Mutations at the interface of an antibody Fv and a CopC domain

The site on this CopC domain-containing protein from Caulobacterales poses a mixed chemical problem. It consists mostly of beta strands, where arginines and small polar residues lie among hydrophobic side chains, with histidines and acidic residues in nearby loops. A binder must cover the nonpolar surface while satisfying the polar groups it buries. All structures and binding outcomes here come from computed predictions, not from measurement.

Target sequence: MPIKIKTQRTGRAVLMSVGLLCASFAMAQAHTMERAVSIASNAVLQTAPETFTVSYVHPARFGSVQLRTATGETVPIRYQPPANATTTFTIPLPKLAPDSYRLTWRVIAEDGHVMTGNVTFTIARR

Starting Fv: VH: EVQLVESGGGLVQPGGSLRLSCATSGYISDDYAMHWMRQAPGKGLEWVAGIDLELDVKSYADSVKGRFTISVDKSKNTLYLQMNSLRAEDTAVYYCARFPVDGTFGSSLDSYVWGQGTLVTVSS VL: DIQMTQSPSSLSASVGDRVTITCRASQDINNFLNWYQQKPGKAPKLLIYYADSLFSGVPSRFSGSGSGTDYTLTISSLQPEDFATYYCQQDYSSRLTFGAGTKVEIK

Predicted structure:
Amino acid sequence: MPIKIKTQRTGRAVLMSVGLLCASFAMAQAHTMERAVSIASNAVLQTAPETFTVSYVHPARFGSVQLRTATGETVPIRYQPPANATTTFTIPLPKLAPDSYRLTWRVIAEDGHVMTGNVTFTIARR
Amino acid sequence: EVQLVESGGGLVQPGGSLRLSCATSGYISDDYAMHWMRQAPGKGLEWVAGIDLELDVKSYADSVKGRFTISVDKSKNTLYLQMNSLRAEDTAVYYCARFPVDGTFGSSLDSYVWGQGTLVTVSS
Amino acid sequence: DIQMTQSPSSLSASVGDRVTITCRASQDINNFLNWYQQKPGKAPKLLIYYADSLFSGVPSRFSGSGSGTDYTLTISSLQPEDFATYYCQQDYSSRLTFGAGTKVEIK
């Protein structure tokens, strides 16, 4: 007693996969802002982070960084940046009490202009 | 109150040179960048050049790069713009300005300061 | 360079009108956007910094809003002294750029 199995062909999936790959690559490039950060602005964190990381698409030299509390008090940061241009900067943070903070930084792009960044974040009590 | 006073503008022929000065009553400090802006008659504002004092970085608009040089003499509290190879399209009122390097600052009247401008006319 | 597209180029309004002016950046500028007022023969005056922060001494009828690429200046009730040209300007980059300006005229 022979068993017959019918199969359906889905040629459209192959074409959609190729098109999606091209679109995904283009979307990834379009979604790459000049930078990415390890703490999103307006984040509410349950524990104080030990570092802040910012990454750029192209190499840059580190300029400066400053951390302030909600009342404007400067919180010292001790950071030895890389001597050479790089794409990623991992900035050590001091031990932060529960508060709201603003972190501002500057980098020097390959063409010599300065770019400014900032994030705000809150470290929750308890 | 911090004040900025520009000088050195005037009438010059194409290909000529001028040096603009901007005297400041406040200290030139690392918390600020110094800028030159310009405004052609009846036109909008255009940034010309800037200097970040903390990072010692100079930047120029493409239209003036290679012809203009920005500099600071801290001992005289004075910003300069050396303008060479002047063209008719450089005709404008030139403003100096002192802005915070951190654009989230603006809580005091001294945070953003403009001079009153000096006229440069480049004409045959 | 970051291009700033400001609209409208001019508008006519009466005292007491609500006025809005828009500014679009060619890329995300992370709220690093300032608004200036300029009257003929005078240097520009800062109104708003960091997109929505009111500069010291500026009347509360001025407000800023927006994020990313799209920003708005609002004058809630236009006063006689508000007839001027308004500019947006980004300071995300040390290569500053301005919008083309919006002239606010009496109707």

Binder residues are labelled HC (heavy chain) or LC (light chain), and residues without a label are the target's. Numbering runs sequentially along each chain. Each variant is compared with its parent, the best design so far.

The first variant changes HC Ser59 to Asp in CDR-H2, where the serine has no steady contact with the target. With this mutation, engagement is expected to be preserved, and the parent stays. The pose shifts, but the aspartate only grazes His113, probably too lightly to matter.

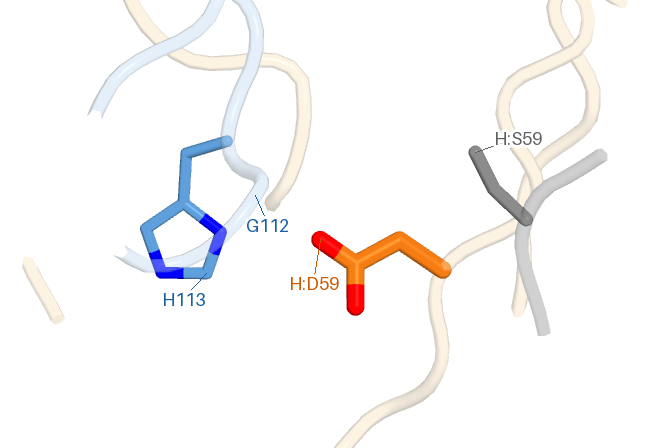
HC Ser59 to Asp near Gly112 and His113, with the old side chain gray, the new one orange and target residues blue. The close-ups each come from a single predicted structure, whose polar contacts are dashed; the text follows the consensus of the predictions, so the two can differ.

HC Leu55 to Tyr replaces a CDR-H2 side chain that rests against Gly63, Arg106 and Val114. The predicted verdict is severe impairment, and leucine is kept. No reliable pose emerges, so it is only an inference that the ring fits this space poorly.

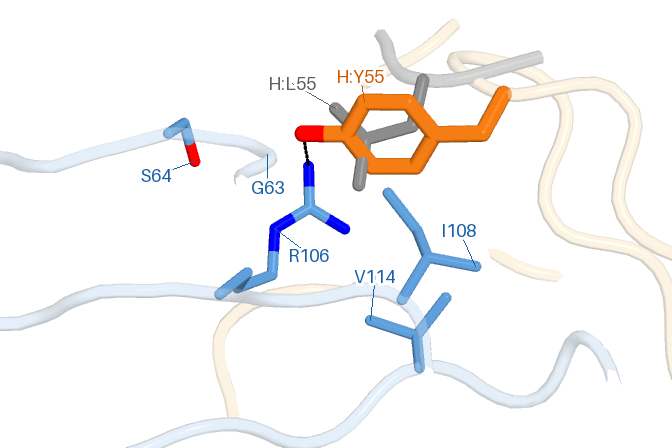
HC Leu55 to Tyr, with Gly63, Arg106, Ile108 and Val114.

HC Val101 to Leu lengthens a CDR-H3 residue lying against Arg106. This variant is expected to bind on par with the parent and is not adopted. Leucine meets the same arginine, while the pose shifts and HC Glu54 gains a hydrogen bond to Ser64, apparently without net benefit.

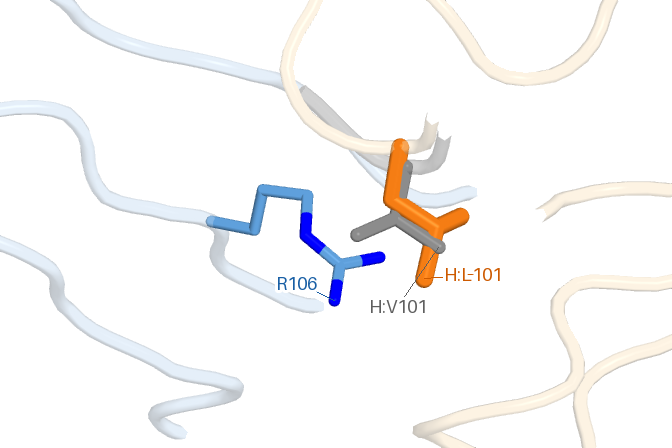
HC Val101 to Leu beside Arg106.

The next variant pairs HC Glu54 to Asp in CDR-H2 with LC Ser93 to Tyr in CDR-L3. The glutamate forms a salt bridge with Arg106, and the serine brushes His113 and Val114. Predicted affinity is maintained, and neither mutation is kept. In a shifted pose, aspartate retains the salt bridge, tyrosine lies against His31, His113 and Met115, and LC Gln27 hydrogen-bonds to Thr32. Added contact does not guarantee a gain, although the mutations could offset each other.

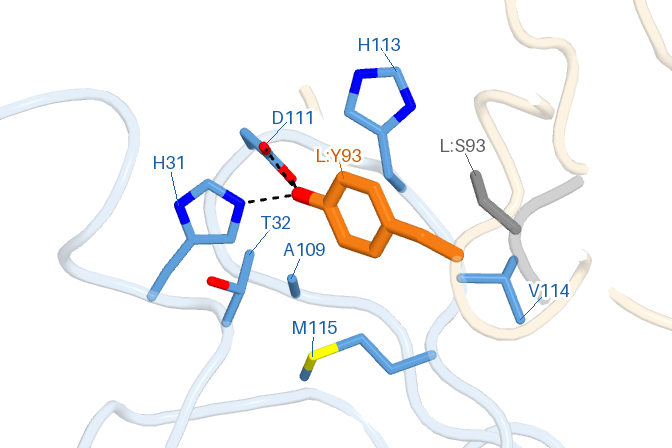
LC Ser93 to Tyr, with His31, His113, Val114 and Met115.

LC Ser93 to Asp alone puts a charge where the serine skims His113 and Val114. The modeled complex suggests that this tightens binding, and the variant becomes the parent. Aspartate hydrogen-bonds to His113 and sits against both that residue and Met115. A carboxylate is a strong acceptor for an imidazole NH, which plausibly explains the gain.

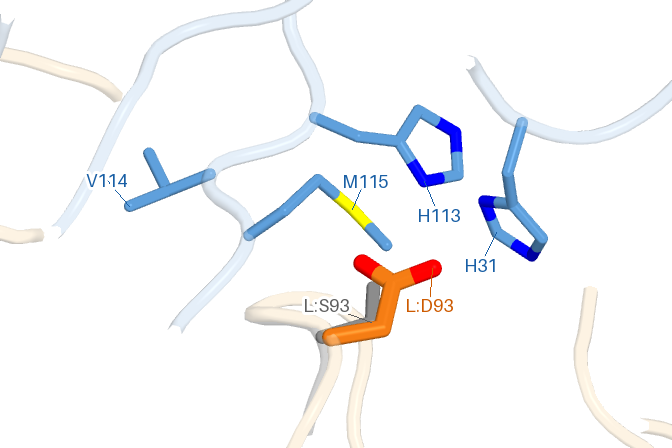
LC Ser93 to Asp near His113 and Met115, with the old binder laid onto the new pose.

LC Asp93 to Asn exchanges this partner of His113 and Met115 for a neutral amide of similar size. If the binder takes on this mutation, engagement is predicted to be greatly impaired, so aspartate stays. Asparagine still touches Met115 but loses His113, and LC Tyr92 loses its packing against Met115 and Thr116. The charged hydrogen bond may therefore help seat the neighboring part of CDR-L3.

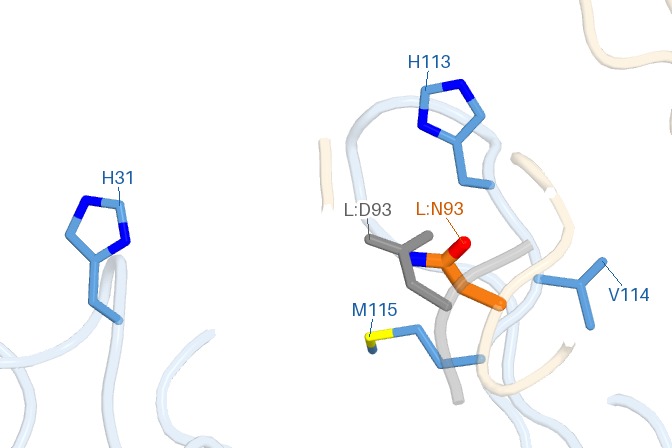
LC Asp93 to Asn, with His31, His113, Val114 and Met115.

LC Phe32 to Glu replaces a CDR-L1 ring that covers Thr116, Gly117 and Asn118. The computed verdict is essentially no change, and phenylalanine remains. Glutamate hydrogen-bonds to Thr116 and Asn118, while CDR-H3 gains contacts with target Gly72, Arg102 and Thr104. These interactions may compensate for the lost ring packing.

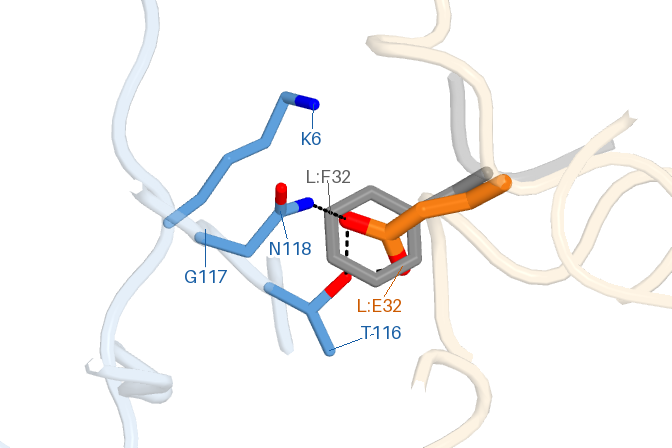
LC Phe32 to Glu, with Thr116, Gly117 and Asn118.

LC Arg95 to Tyr alters a CDR-L3 residue that leans on His113. This variant is predicted to bind more strongly than the parent and is carried forward. Tyrosine touches the same histidine, so the contacts alone do not explain the gain. An aromatic ring may suit the imidazole better than a flexible cation does.

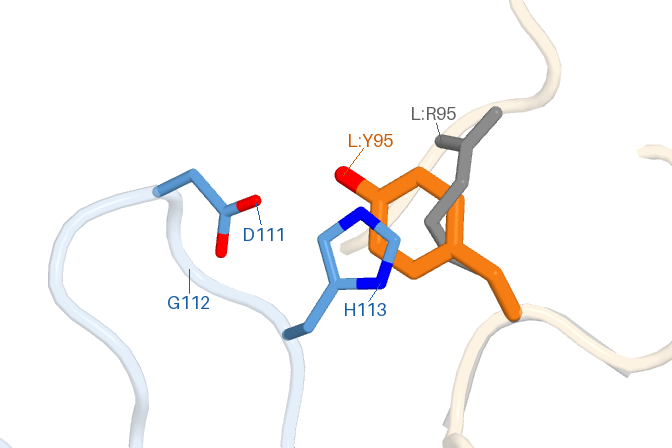
LC Arg95 to Tyr, with Asp111, Gly112 and His113.

HC Val57 to Tyr comes together with LC Ser94 to Trp. The CDR-H2 valine touches Ile108 and Val114, while the CDR-L3 serine rests on Val114 and hydrogen-bonds to its backbone through both main chain and side chain. Predicted affinity decreases, and the parent stays. Tyrosine hydrogen-bonds to the Gly112 backbone and still touches Val114. Tryptophan reaches Arg106 and keeps the main-chain bond to Val114, but the hydroxyl's bond is gone. Both HC positions 55 and 57 lose contact with Ile108, suggesting that added bulk disturbs the packing, though neither mutation can be blamed alone.

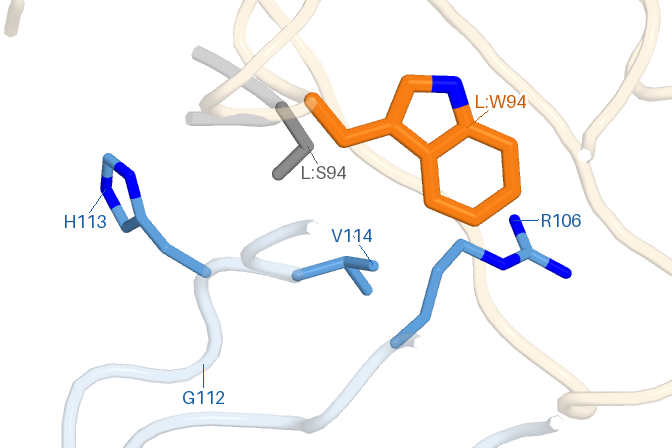
LC Ser94 to Trp, with Arg106, Gly112, His113 and Val114.

LC Tyr95 to Leu swaps the ring against His113 for a branched aliphatic group. The modeled complex suggests looser binding, and tyrosine is retained. Leucine also touches His113. Since tyrosine outperforms both arginine and leucine, its flat ring or hydroxyl probably supplies something that hydrophobicity alone does not.

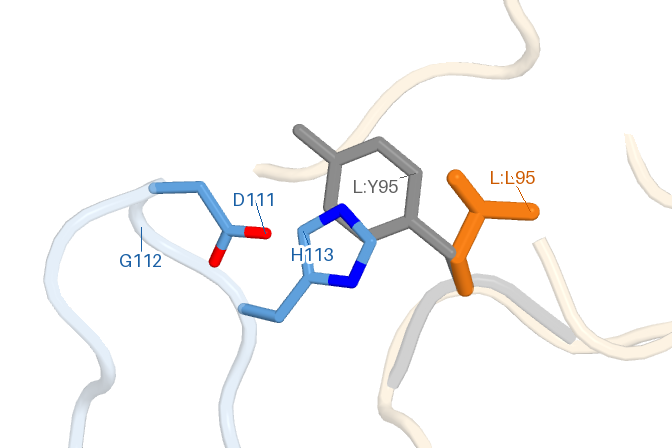
LC Tyr95 to Leu, with Asp111, Gly112 and His113.

HC Leu55 to Thr is combined with HC Val57 to Pro. Both original residues contact Ile108 and Val114, and the leucine also meets Gly63 and Arg106. With this pair, engagement is expected to be severely impaired, and neither is kept. The complex cannot be modeled with confidence. Threonine offers less nonpolar surface and proline constrains the backbone, so either could be responsible.

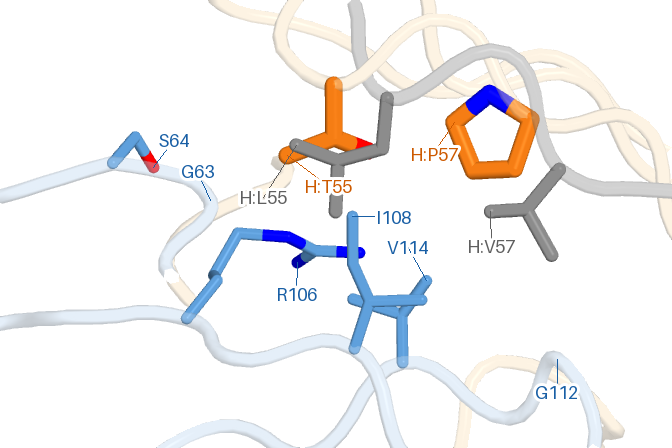
HC Leu55 to Thr and HC Val57 to Pro, with Gly63, Arg106, Ile108 and Val114.

LC Asn30 to Lys in CDR-L1 accompanies LC Tyr50 to Phe in CDR-L2. In the parent, the asparagine makes only glancing contact with Glu34 and Asn118, while the tyrosine rests on Asn118 and hydrogen-bonds to it. The predicted verdict is improvement, and both mutations enter the parent. Lysine forms a salt bridge with Glu34, and phenylalanine stays against Asn118 without the hydrogen bond. The new charge pair may contribute, but no variant separates the two mutations.

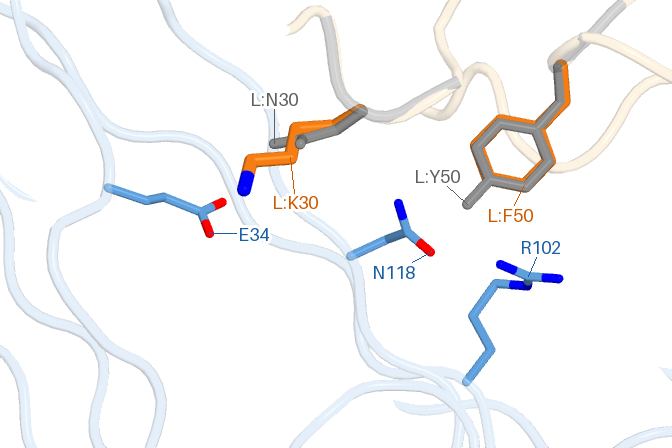
LC Asn30 to Lys and LC Tyr50 to Phe, with Glu34, Arg102 and Asn118.

LC Phe32 to Thr with LC Phe50 to Glu replaces two rings that contact Asn118, the first also covering Thr116 and Gly117. This variant is predicted to bind far more weakly than the parent and is set aside. Threonine scarcely reaches Asn118, and glutamate only grazes Arg102. HC Thr104 gains a hydrogen bond to Arg102 but leaves Asn118. Because glutamate is tolerated at LC position 32, the likely cause is the combined loss of contact around Asn118 rather than a strict need for both rings.

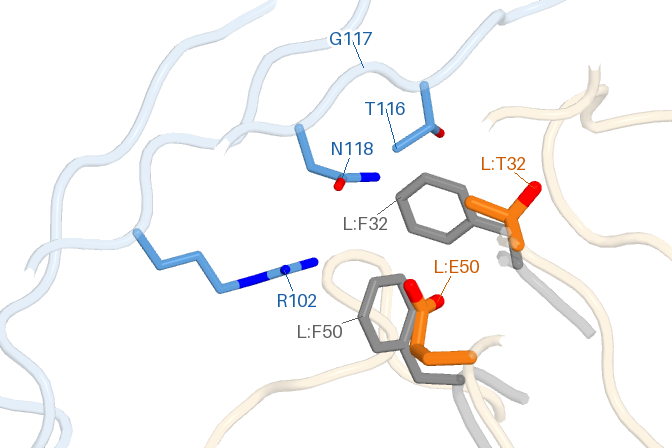
LC Phe32 to Thr and LC Phe50 to Glu, with Arg102, Thr116, Gly117 and Asn118.

LC Ser94 to Met changes the residue that rests on Val114 and hydrogen-bonds to its backbone. Predicted affinity is maintained, and serine stays. Methionine preserves the packing and the main-chain bond, suggesting that the hydroxyl is dispensable.

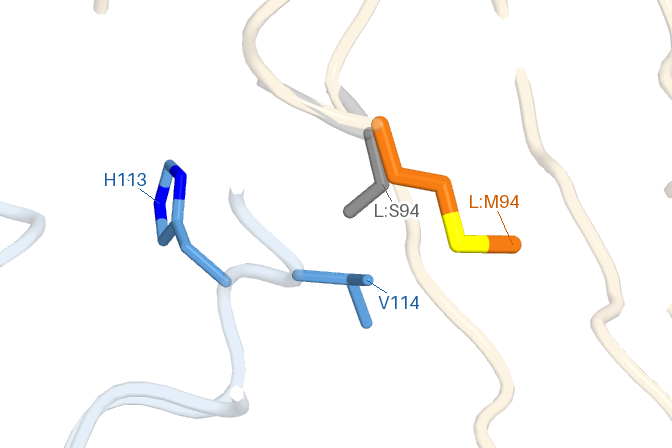
LC Ser94 to Met, with His113 and Val114.

HC Leu55 to Arg places a long cation where leucine meets Gly63, Arg106, Ile108 and Val114. Modeling suggests much looser binding, and leucine is retained. No dependable pose is found. Repulsion from Arg106 is possible, but disruption of a close nonpolar fit would account for all the substitutions tried here.

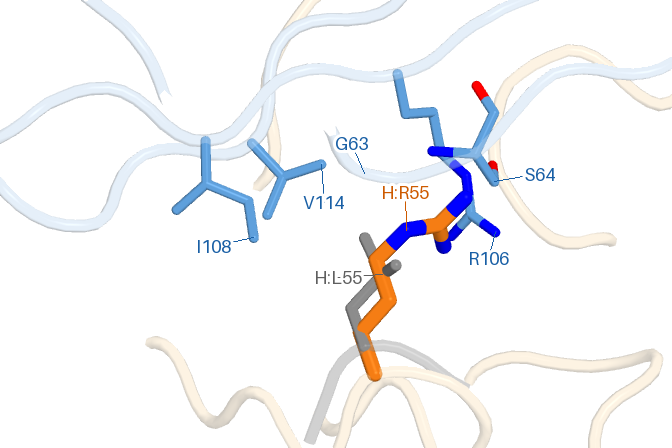
HC Leu55 to Arg near Gly63, Arg106, Ile108 and Val114, with the variant laid onto the earlier design's pose.

The best design carries LC Asn30 to Lys, LC Tyr50 to Phe, LC Ser93 to Asp and LC Arg95 to Tyr. It is predicted to bind far better than the starting Fv, with a confidently modeled interface.

Final sequence: VH: EVQLVESGGGLVQPGGSLRLSCATSGYISDDYAMHWMRQAPGKGLEWVAGIDLELDVKSYADSVKGRFTISVDKSKNTLYLQMNSLRAEDTAVYYCARFPVDGTFGSSLDSYVWGQGTLVTVSS VL: DIQMTQSPSSLSASVGDRVTITCRASQDIKNFLNWYQQKPGKAPKLLIYFADSLFSGVPSRFSGSGSGTDYTLTISSLQPEDFATYYCQQDYDSYLTFGAGTKVEIK

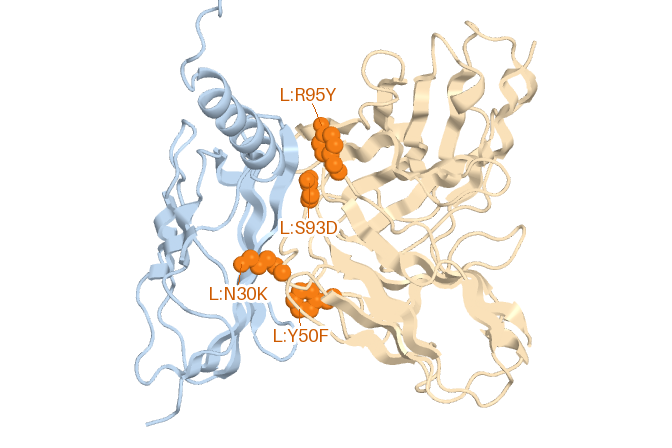
The final complex, with the target pale blue, the binder pale orange and side chains that differ from the start as orange spheres.

On the heavy chain, the predictions favor leucine at HC position 55, fitted against Gly63, Arg106, Ile108 and Val114, with HC Val57 alongside. HC Asp52 and HC Glu54 pair with Arg106, and CDR-H3 extends the interface to target Arg68, Arg102 and Thr104. On the light chain, they favor a carboxylate at LC position 93 and tyrosine at LC position 95 around His113, while LC positions 92 and 94 make main-chain hydrogen bonds to Thr116 and Val114. They also favor lysine at LC position 30, facing Glu34, together with phenylalanine at LC position 50, and a side chain at LC position 32 that reaches Thr116 and Asn118 by packing or hydrogen bonding. They disfavor tyrosine or arginine at HC position 55, the threonine and proline pair in CDR-H2, an amide at LC position 93, large aromatics at HC position 57 and LC position 94 together, and changes that leave Asn118 uncovered.